# Fitting a minibinder to a DNA repair methyltransferase

The target is methylated-DNA–[protein]-cysteine S-methyltransferase from Candidatus Manganitrophaceae bacterium, a member of a family that repairs alkylated DNA.

Target sequence: MDNKKYVSELFYDCFDSPLGPLWLVAGKKGLSYLIRGKEEDVFLAEIKRRTGVFPQKKLNQMSRWRAALVRYFSGEAITFDGPFFFSEGTPFQQNVWQTLLKIPYGSVRGYQWVGDRLGLKRAGRAIGNACGKNPIPVIIPCHRVVRQNGTLGGYTGGIEIKKKLLALEGVTPKQDLLSSHFLGNGESNETT

The starting binder has 63 residues: MARVWRGENVLWVEAKDLEELRRVAEREAREHFGPDAEYYLARASRFEGLDGPTYMAVLIRRR

The predicted pose of the binder on its target:
């Protein structure tokens, strides 16, 4: 009976994206989760496990983040705005996620850059673990963190998703760019 | 097998073969944007996937 406290007012929606379904979860304090690729019942069970409550489906409550995701997946260089509410994660992990939000669209940073902004030395493993536990991927841009040697490293949900997000943002090795001529119209954002 | 995502003024097309990517992208642009609509290629790339290369194109409709 008492699981309907004011903290239990969580809402969810699904955005059908090029990456598959993206399940968004928010409450009064802000956006808390983005879960990729699960069936609805699996997603709901996961949120119940993590938060103690089942969120209510509310399409209108998520319209601003849905609109921002539409623009993002259309190749527009946008900055996702909060508010964000981290219902999980240590204070350190939450500080990492806040720092990731400062990485601009179309840019990448190494783990050392994140550590420097947090005033930490040799924290790369801990920062990597925090990135892997990012509760709001895509929007909190953990895909923009790469290894110091420029290789992509890992990504929760698979390296292919990280590559797709970086390619959308124009971060693609020159040898992987396709010629504008493959469609025959002669126009593209491709650069030599 | 090609995958297509359709936004109001955007198409995201993925395929395992470059010729399939081209064919599906051109068909989808005609069907989704309209047969006379102008569009441009905003992104086009290949990348290594689980089962070999994947080719991706993002097309945006002009006004």
């Amino acid at each position: 009976m008492d699981n309907k406290k004011y903290v239990s007012e969580l809402f969810y929606d699904c955005f059908d994206s090029p990456l598959g379904p993206l399940w968004l979860v928010a409450g009064k304090k802000g956006l808390s989760y983005l879960i990729r690729g699960k069936e609805e019942d699996v997603f709901l069970a996961e949120i119940k496990r993590r938060t103690g409550v089942f969120p209510q489906k509310k399409l209108n409550q998520m319209s601003r983040w849905r609109a921002a995701l539409v623009r993002y997946f259309s190749g527009e260089a946008i900055t996702f705005d909060g508010p964000f509410f981290f219902s999980e994660g240590t204070p350190f992990q939450q500080n990492v996620w806040q720092t990731l939000l400062k990485i601009p669209y179309g840019s990448v940073r190494g783990y050392q850059w994140v550590g420097d902004r947090l005033g930490l030395k040799r924290a790369g493993r801990a920062i990597g673990n925090a990135c892997g536990k990012n509760p709001i991927p895509v929007i909190i841009p953990c895909h923009r963190v790469v290894r110091q040697n420029g290789t992509l490293g890992g990504y929760t949900g698979g390296i292919e998703i990280k590559k797709k997000l970086l390619a959308l943002e124009g971060v693609t090795p020159k040898q992987d760019l396709l010629s504008s001529h493959f469609l025959g119209n002669g126009e593209s954002n491709e650069t030599t | 097998m090609a995958r297509v995502w359709r936004g109001e003024n955007v198409l995201w097309v993925e395929a395992k073969d470059l010729e399939e990517l081209r064919r599906v992208a051109e068909r989808e642009a005609r069907e989704h944007f309209g047969p006379d609509a102008e569009y441009y290629l905003a992104r086009a790339s290949r990348f290594e996937g689980l089962d070999g290369p994947t080719y991706m194109a993002v097309l945006i409709r002009r006004r």

The site centers on a target helix bearing Glu160, Lys163, Lys164, Ala167 and Leu168. Around it lie the Asp16–Pro18 stretch, Phe73 and Ser74, and a helical patch containing Leu178, Phe182 and Leu183.

All structures here are models, and their effects on binding are computed rather than measured. Each candidate is compared with the parent sequence, meaning the best design so far.

## Strand 3 and the Leu178–Phe182 patch

The first candidate pairs Ser45→Ala with Phe47→Tyr in binder strand 3, and what they do, basically, is boost predicted binding. Ser45 only grazes the target, whereas Ala45 settles against target Ala167, plausibly a better match between small nonpolar groups. Tyr47 lies against target Lys163 and Lys164, as Phe47 does. Neighboring contacts also rearrange, and neither mutation can take sole credit. Both enter the parent sequence.

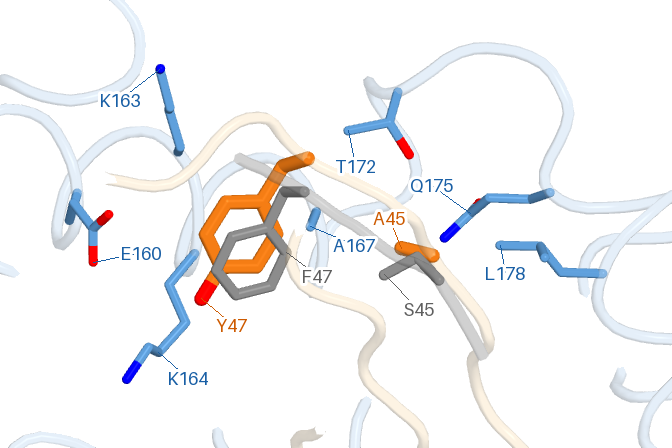
Ser45→Ala and Phe47→Tyr near target Lys163, Lys164 and Ala167, with old side chains gray, new ones orange and target residues blue. These views use one predicted model apiece and draw its polar contacts as dashes; the description keeps to bonds found in a majority of the models.

With Ala57→Val in strand 4, predicted binding holds steady. Ala57 touches target Phe182, while the larger valine makes no lasting target contact. That touch appears dispensable, but the swap offers no advantage and is not kept.

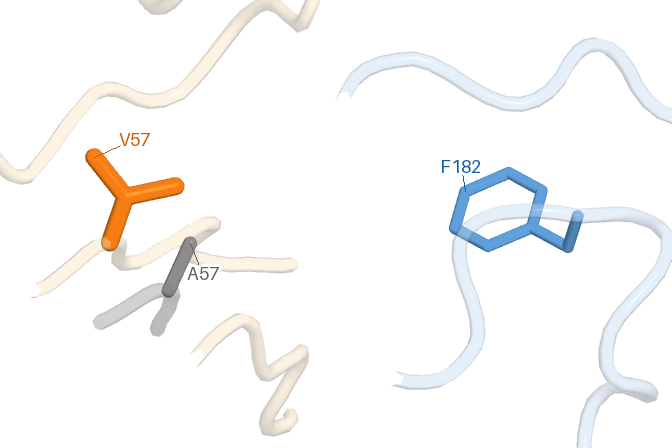
Ala57→Val beside target Phe182.

The binder with Arg46→Glu in strand 3 is predicted to roughly match the parent sequence. Arg46 only brushes target Thr172 and Leu178, whereas Glu46 forms a salt bridge with target Lys174. Exposed charge pairs often earn little because water competes for them, which may apply here. Arg46 stays.

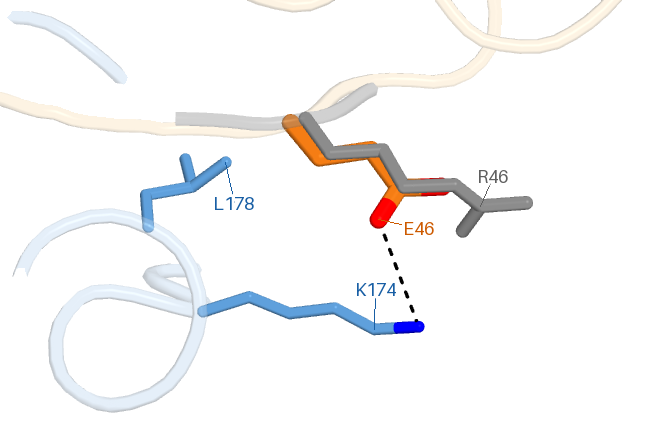
Arg46→Glu with target Lys174 and Leu178.

What Arg22→Tyr does in the binder's helix is reduce modelled binding. Both side chains lie against target Phe182, but the hydrogen bond to the target backbone moves from His181 to Leu178. Binder Leu21 also loses Phe182, so the rigid ring may disturb its neighbors' fit. Arg22 stays.

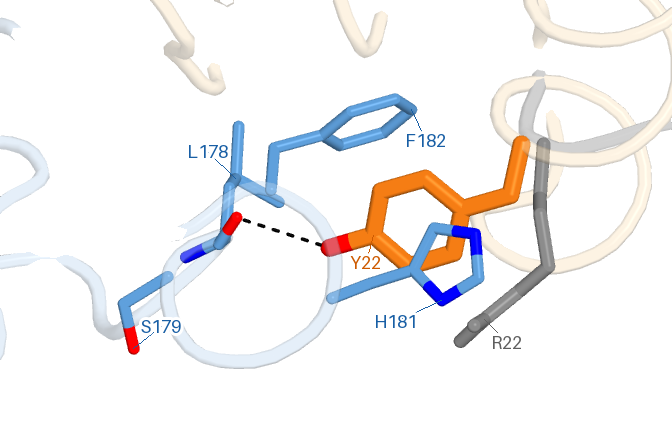
Arg22→Tyr among target Leu178, His181 and Phe182.

## Strand 4 and the anchoring of the sheet

With Thr54→Val in strand 4, predicted binding improves. Neither residue touches the target consistently. The pose shifts, and binder Leu21 and Arg22 lose contact with target Phe182, so the contacts do not explain the gain. Valine suits β-strands and might act through the binder's own fold. It joins the parent sequence.

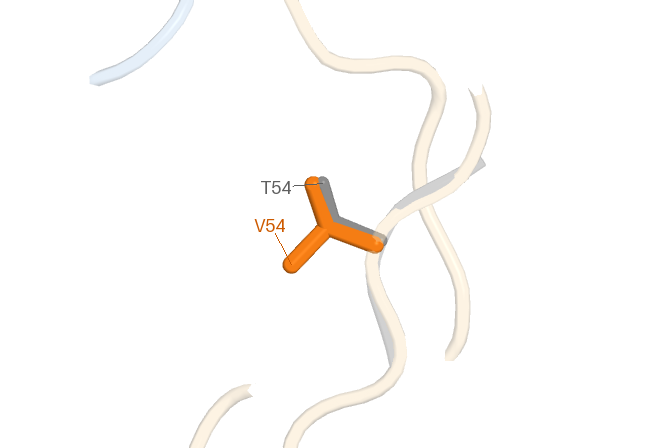
Thr54→Val, with the old binder laid onto the new pose and no target residue close enough to draw.

The binder with Arg43→Phe in strand 3 is predicted to fall far short of the parent sequence. Arg43 rests on target Leu168 and hydrogen-bonds to Tyr105 and the backbones of Gly75 and Leu168. Phenylalanine's side chain cannot make those bonds and touches only Ala167. The pose shifts, and binder Trp5 loses its hydrogen bonds too. Arginine's reach and polar tip probably anchor the sheet, and it is retained.

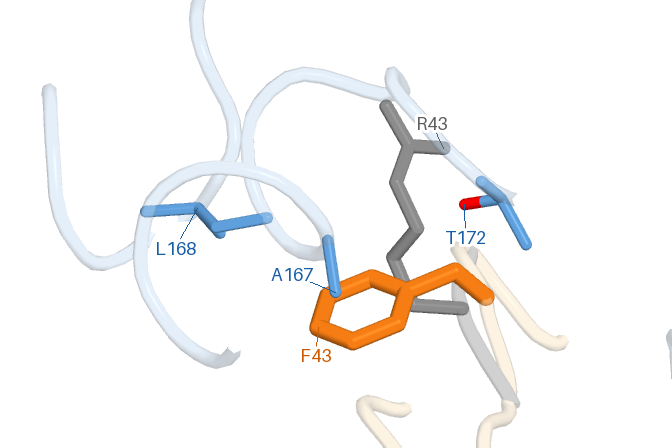
Arg43→Phe near target Ala167, Leu168 and Thr172, with the old binder laid onto the new pose.

What Trp5→Arg does in strand 1 is sharply reduce predicted binding. Trp5 covers target Asp16, Ser17 and Pro18, hydrogen-bonding to Asp16 and the Ser17 backbone. Arg5 gains a salt bridge to Asp16 and still touches Ser17, but leaves Pro18. As the pose shifts, binder Trp12 also loses target Leu168. A charge pair seems a poor substitute for the broad indole ring, so Trp5 stays.

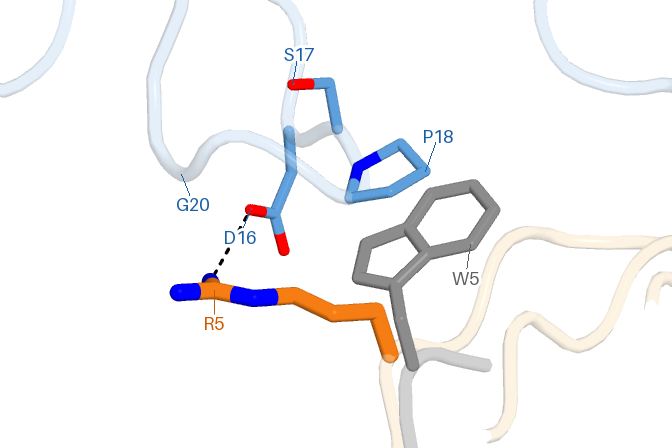
Trp5→Arg against target Asp16, Ser17 and Pro18.

With Ile60→Val in strand 4, modelled binding improves. Both residues touch target Ser74, but the pose shifts and binder Val10 now reaches Ser74 as well. Trimming the side chain may let the sheet sit more snugly. Val60 is carried forward.

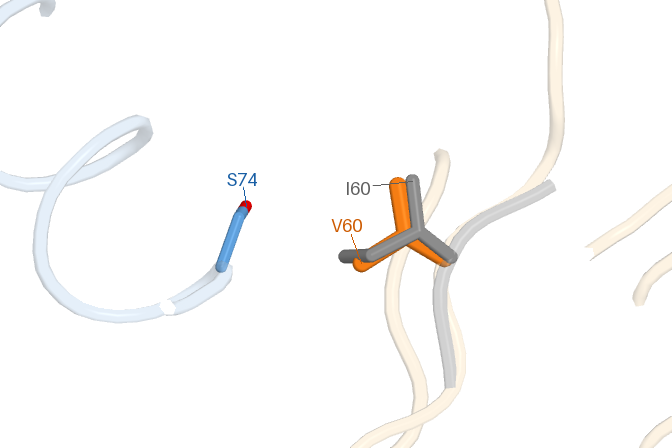
Ile60→Val beside target Ser74, with the old binder laid onto the new pose.

## The central helix and the interface rim

The binder with Glu14→Gln in strand 2 and Tyr39→Arg in strand 3 is predicted to underperform the parent sequence by a wide margin. In the parent, Glu14 forms a salt bridge with target Lys164, and Tyr39 has no persistent target partner. The candidate cannot be placed reliably, so its contacts are unknown. Losing the bridge is a plausible cause, but Arg39 could equally be responsible. Neither mutation is kept.

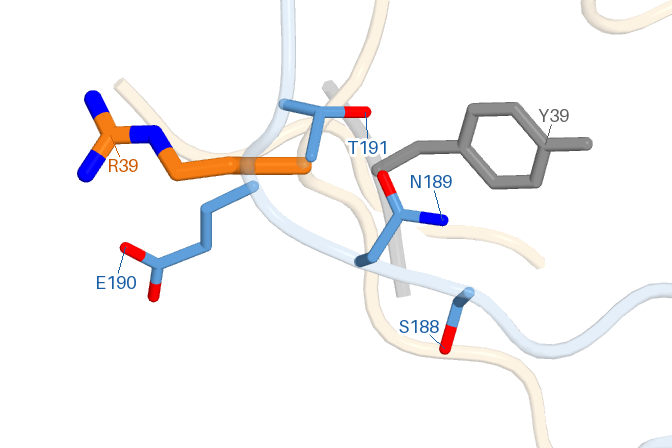
Tyr39→Arg near target Ser188 through Thr191, with the variant laid onto the earlier design's pose.

What Ala45→Arg does is lower predicted binding. Arg45 keeps the contact with target Ala167, adds a hydrogen bond to its backbone and reaches Gly170, which binder Arg43 gives up. The longer side chain may compete with Arg43 for room, while also bringing like charges together. Ala45 stays.

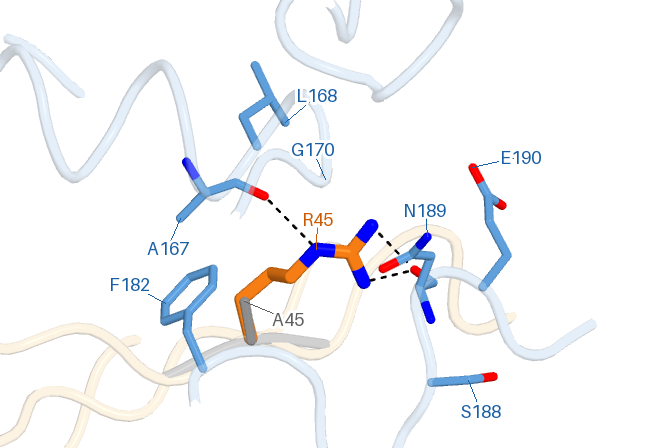
Ala45→Arg near target Ala167, Leu168 and Gly170, with the old binder laid onto the new pose.

With Ala37→Ser and Glu38→Asp in a binder loop, computed binding is essentially unchanged. The pose shifts, but neither position engages the target steadily before or after, which probably explains the tolerance. The parent sequence stands.

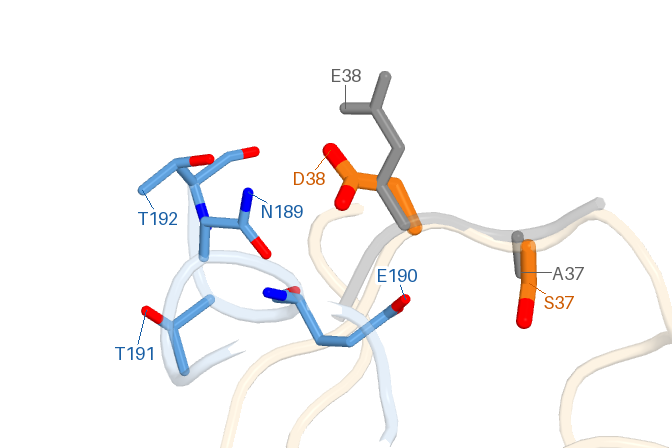
Ala37→Ser and Glu38→Asp near target Asn189 through Thr192.

The binder with Ala44→Ile in strand 3 is expected to bind about as well as the parent sequence. Ala44 touches target Leu178. Isoleucine extends this to Ser179 and Phe182, and its backbone hydrogen-bonds to Gln175. The extra coverage brings no clear benefit, for reasons the contacts leave open, and Ala44 stays.

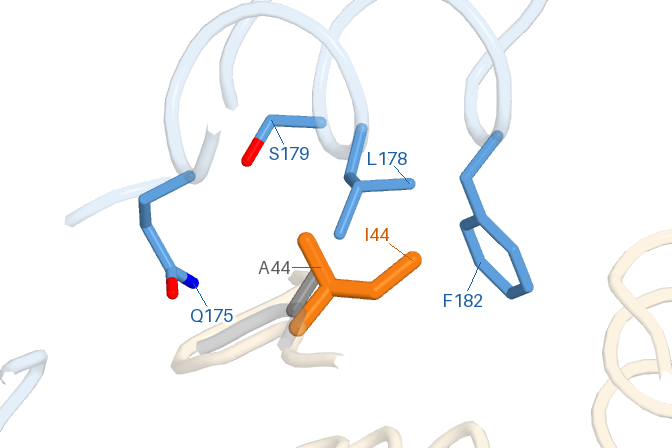
Ala44→Ile with target Gln175, Leu178, Ser179 and Phe182.

What Leu59→Ile does in strand 4 is leave predicted binding about where it was. Leu59 has no stable target contact, while Ile59 reaches target Leu183. Binder Met56 meanwhile loses target Ala167, so the gain and loss may cancel. Leu59 is retained.

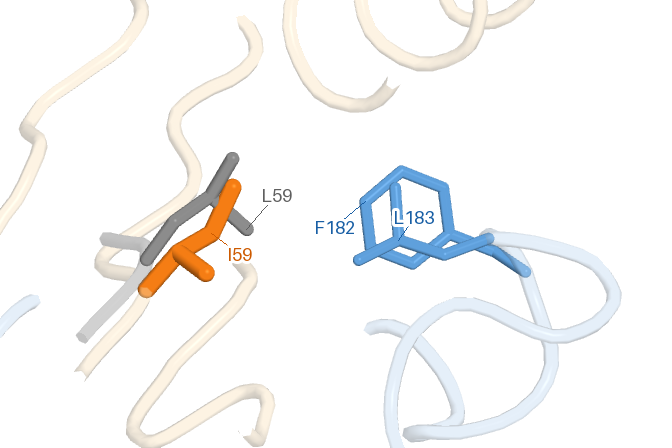
Leu59→Ile near target Phe182 and Leu183.

## From Pro18 to the helix's charged end

With Trp5→Arg and Arg43→His together, predicted binding weakens severely. Arg5 touches only target Pro18, losing tryptophan's hydrogen bonds and its contacts with Asp16 and Ser17. His43 still rests on Leu168 and bonds to the backbones of Ala167 and Leu168, but misses Gly170. Binder Val10 and Val60 leave target Ser74, and Trp12 leaves Leu168. Because Trp5→Arg is already very costly alone, histidine's own effect is unresolved. Both mutations are dropped.

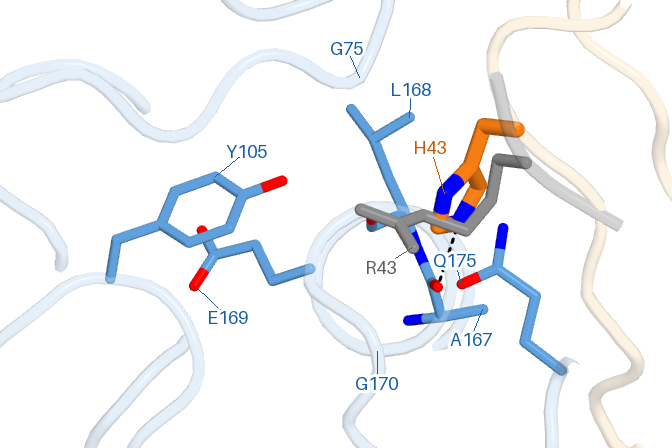
Arg43→His among target Gly75, Tyr105, Ala167, Leu168 and Gly170.

The binder with Leu50→Glu is predicted to be on par with the parent sequence. This loop leucine only skims target Glu160, and glutamate puts a like charge nearby. Water may screen the repulsion at this edge. Leu50 stays.

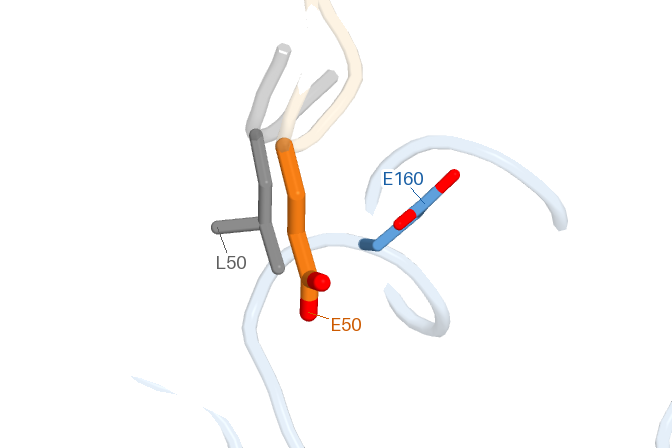
Leu50→Glu beside target Glu160.

What Tyr47→Pro does is greatly reduce modelled binding. Tyr47 spans target Glu160, Lys163 and Lys164, whereas proline touches only Lys163. An aromatic ring can cover the hydrocarbon stems of these charged residues. Proline likely lacks the reach, and may also distort the strand. Tyr47 stays.

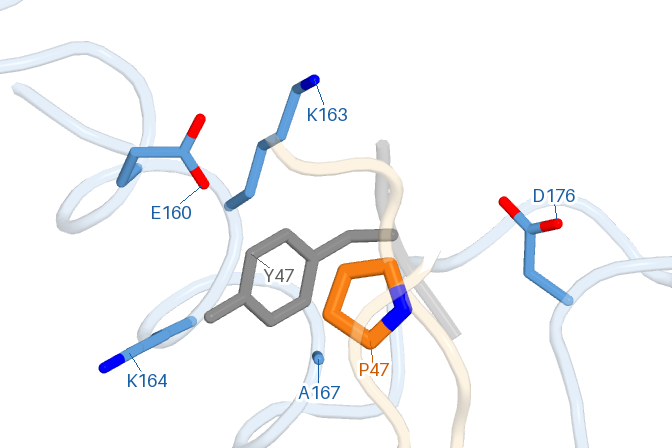
Tyr47→Pro with target Glu160, Lys163 and Lys164.

## The whole interface

The best design carries Ser45→Ala, Phe47→Tyr, Thr54→Val and Ile60→Val. Its interface is confidently modelled, and it is predicted to bind far better than the starting binder.

Final sequence: MARVWRGENVLWVEAKDLEELRRVAEREAREHFGPDAEYYLARAARYEGLDGPVYMAVLVRRR

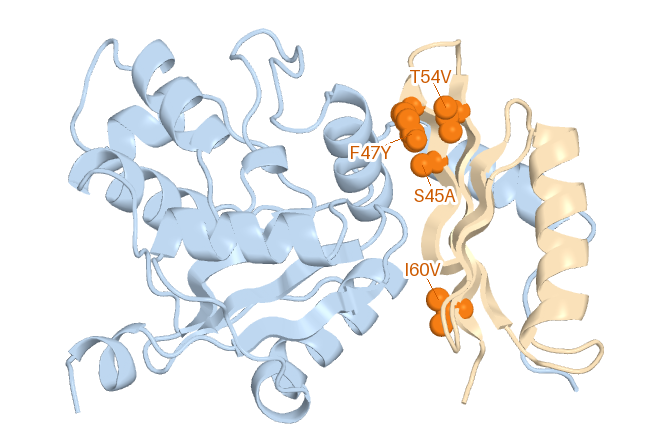
The final complex, with the target pale blue, the binder pale orange and side chains that differ from the start as orange spheres.

The predictions favor tryptophan at binder position 5 to cover target Asp16–Pro18, arginine at 43 to bond to the Leu168 backbone, and an aromatic ring at 47 across Lys163 and Lys164. They prefer small alanine to arginine at 45, facing target Ala167, and valine both at 60, beside Ser74, and at 54, away from direct contact.

Binder Trp12, lying against target Pro18, Phe73, Lys164 and Leu168, also looks central, as does the salt bridge from binder Glu14 to Lys164. Neither is tested alone.

The substitutions to avoid, on these predictions, are arginine at 5 or 45, phenylalanine at 43, proline at 47, tyrosine at 22, and Gln14 combined with Arg39. Extra contacts around target Lys174, Phe182 and Leu183 offer little, so the models favor preserving the anchors and adjusting the fit with small side chains.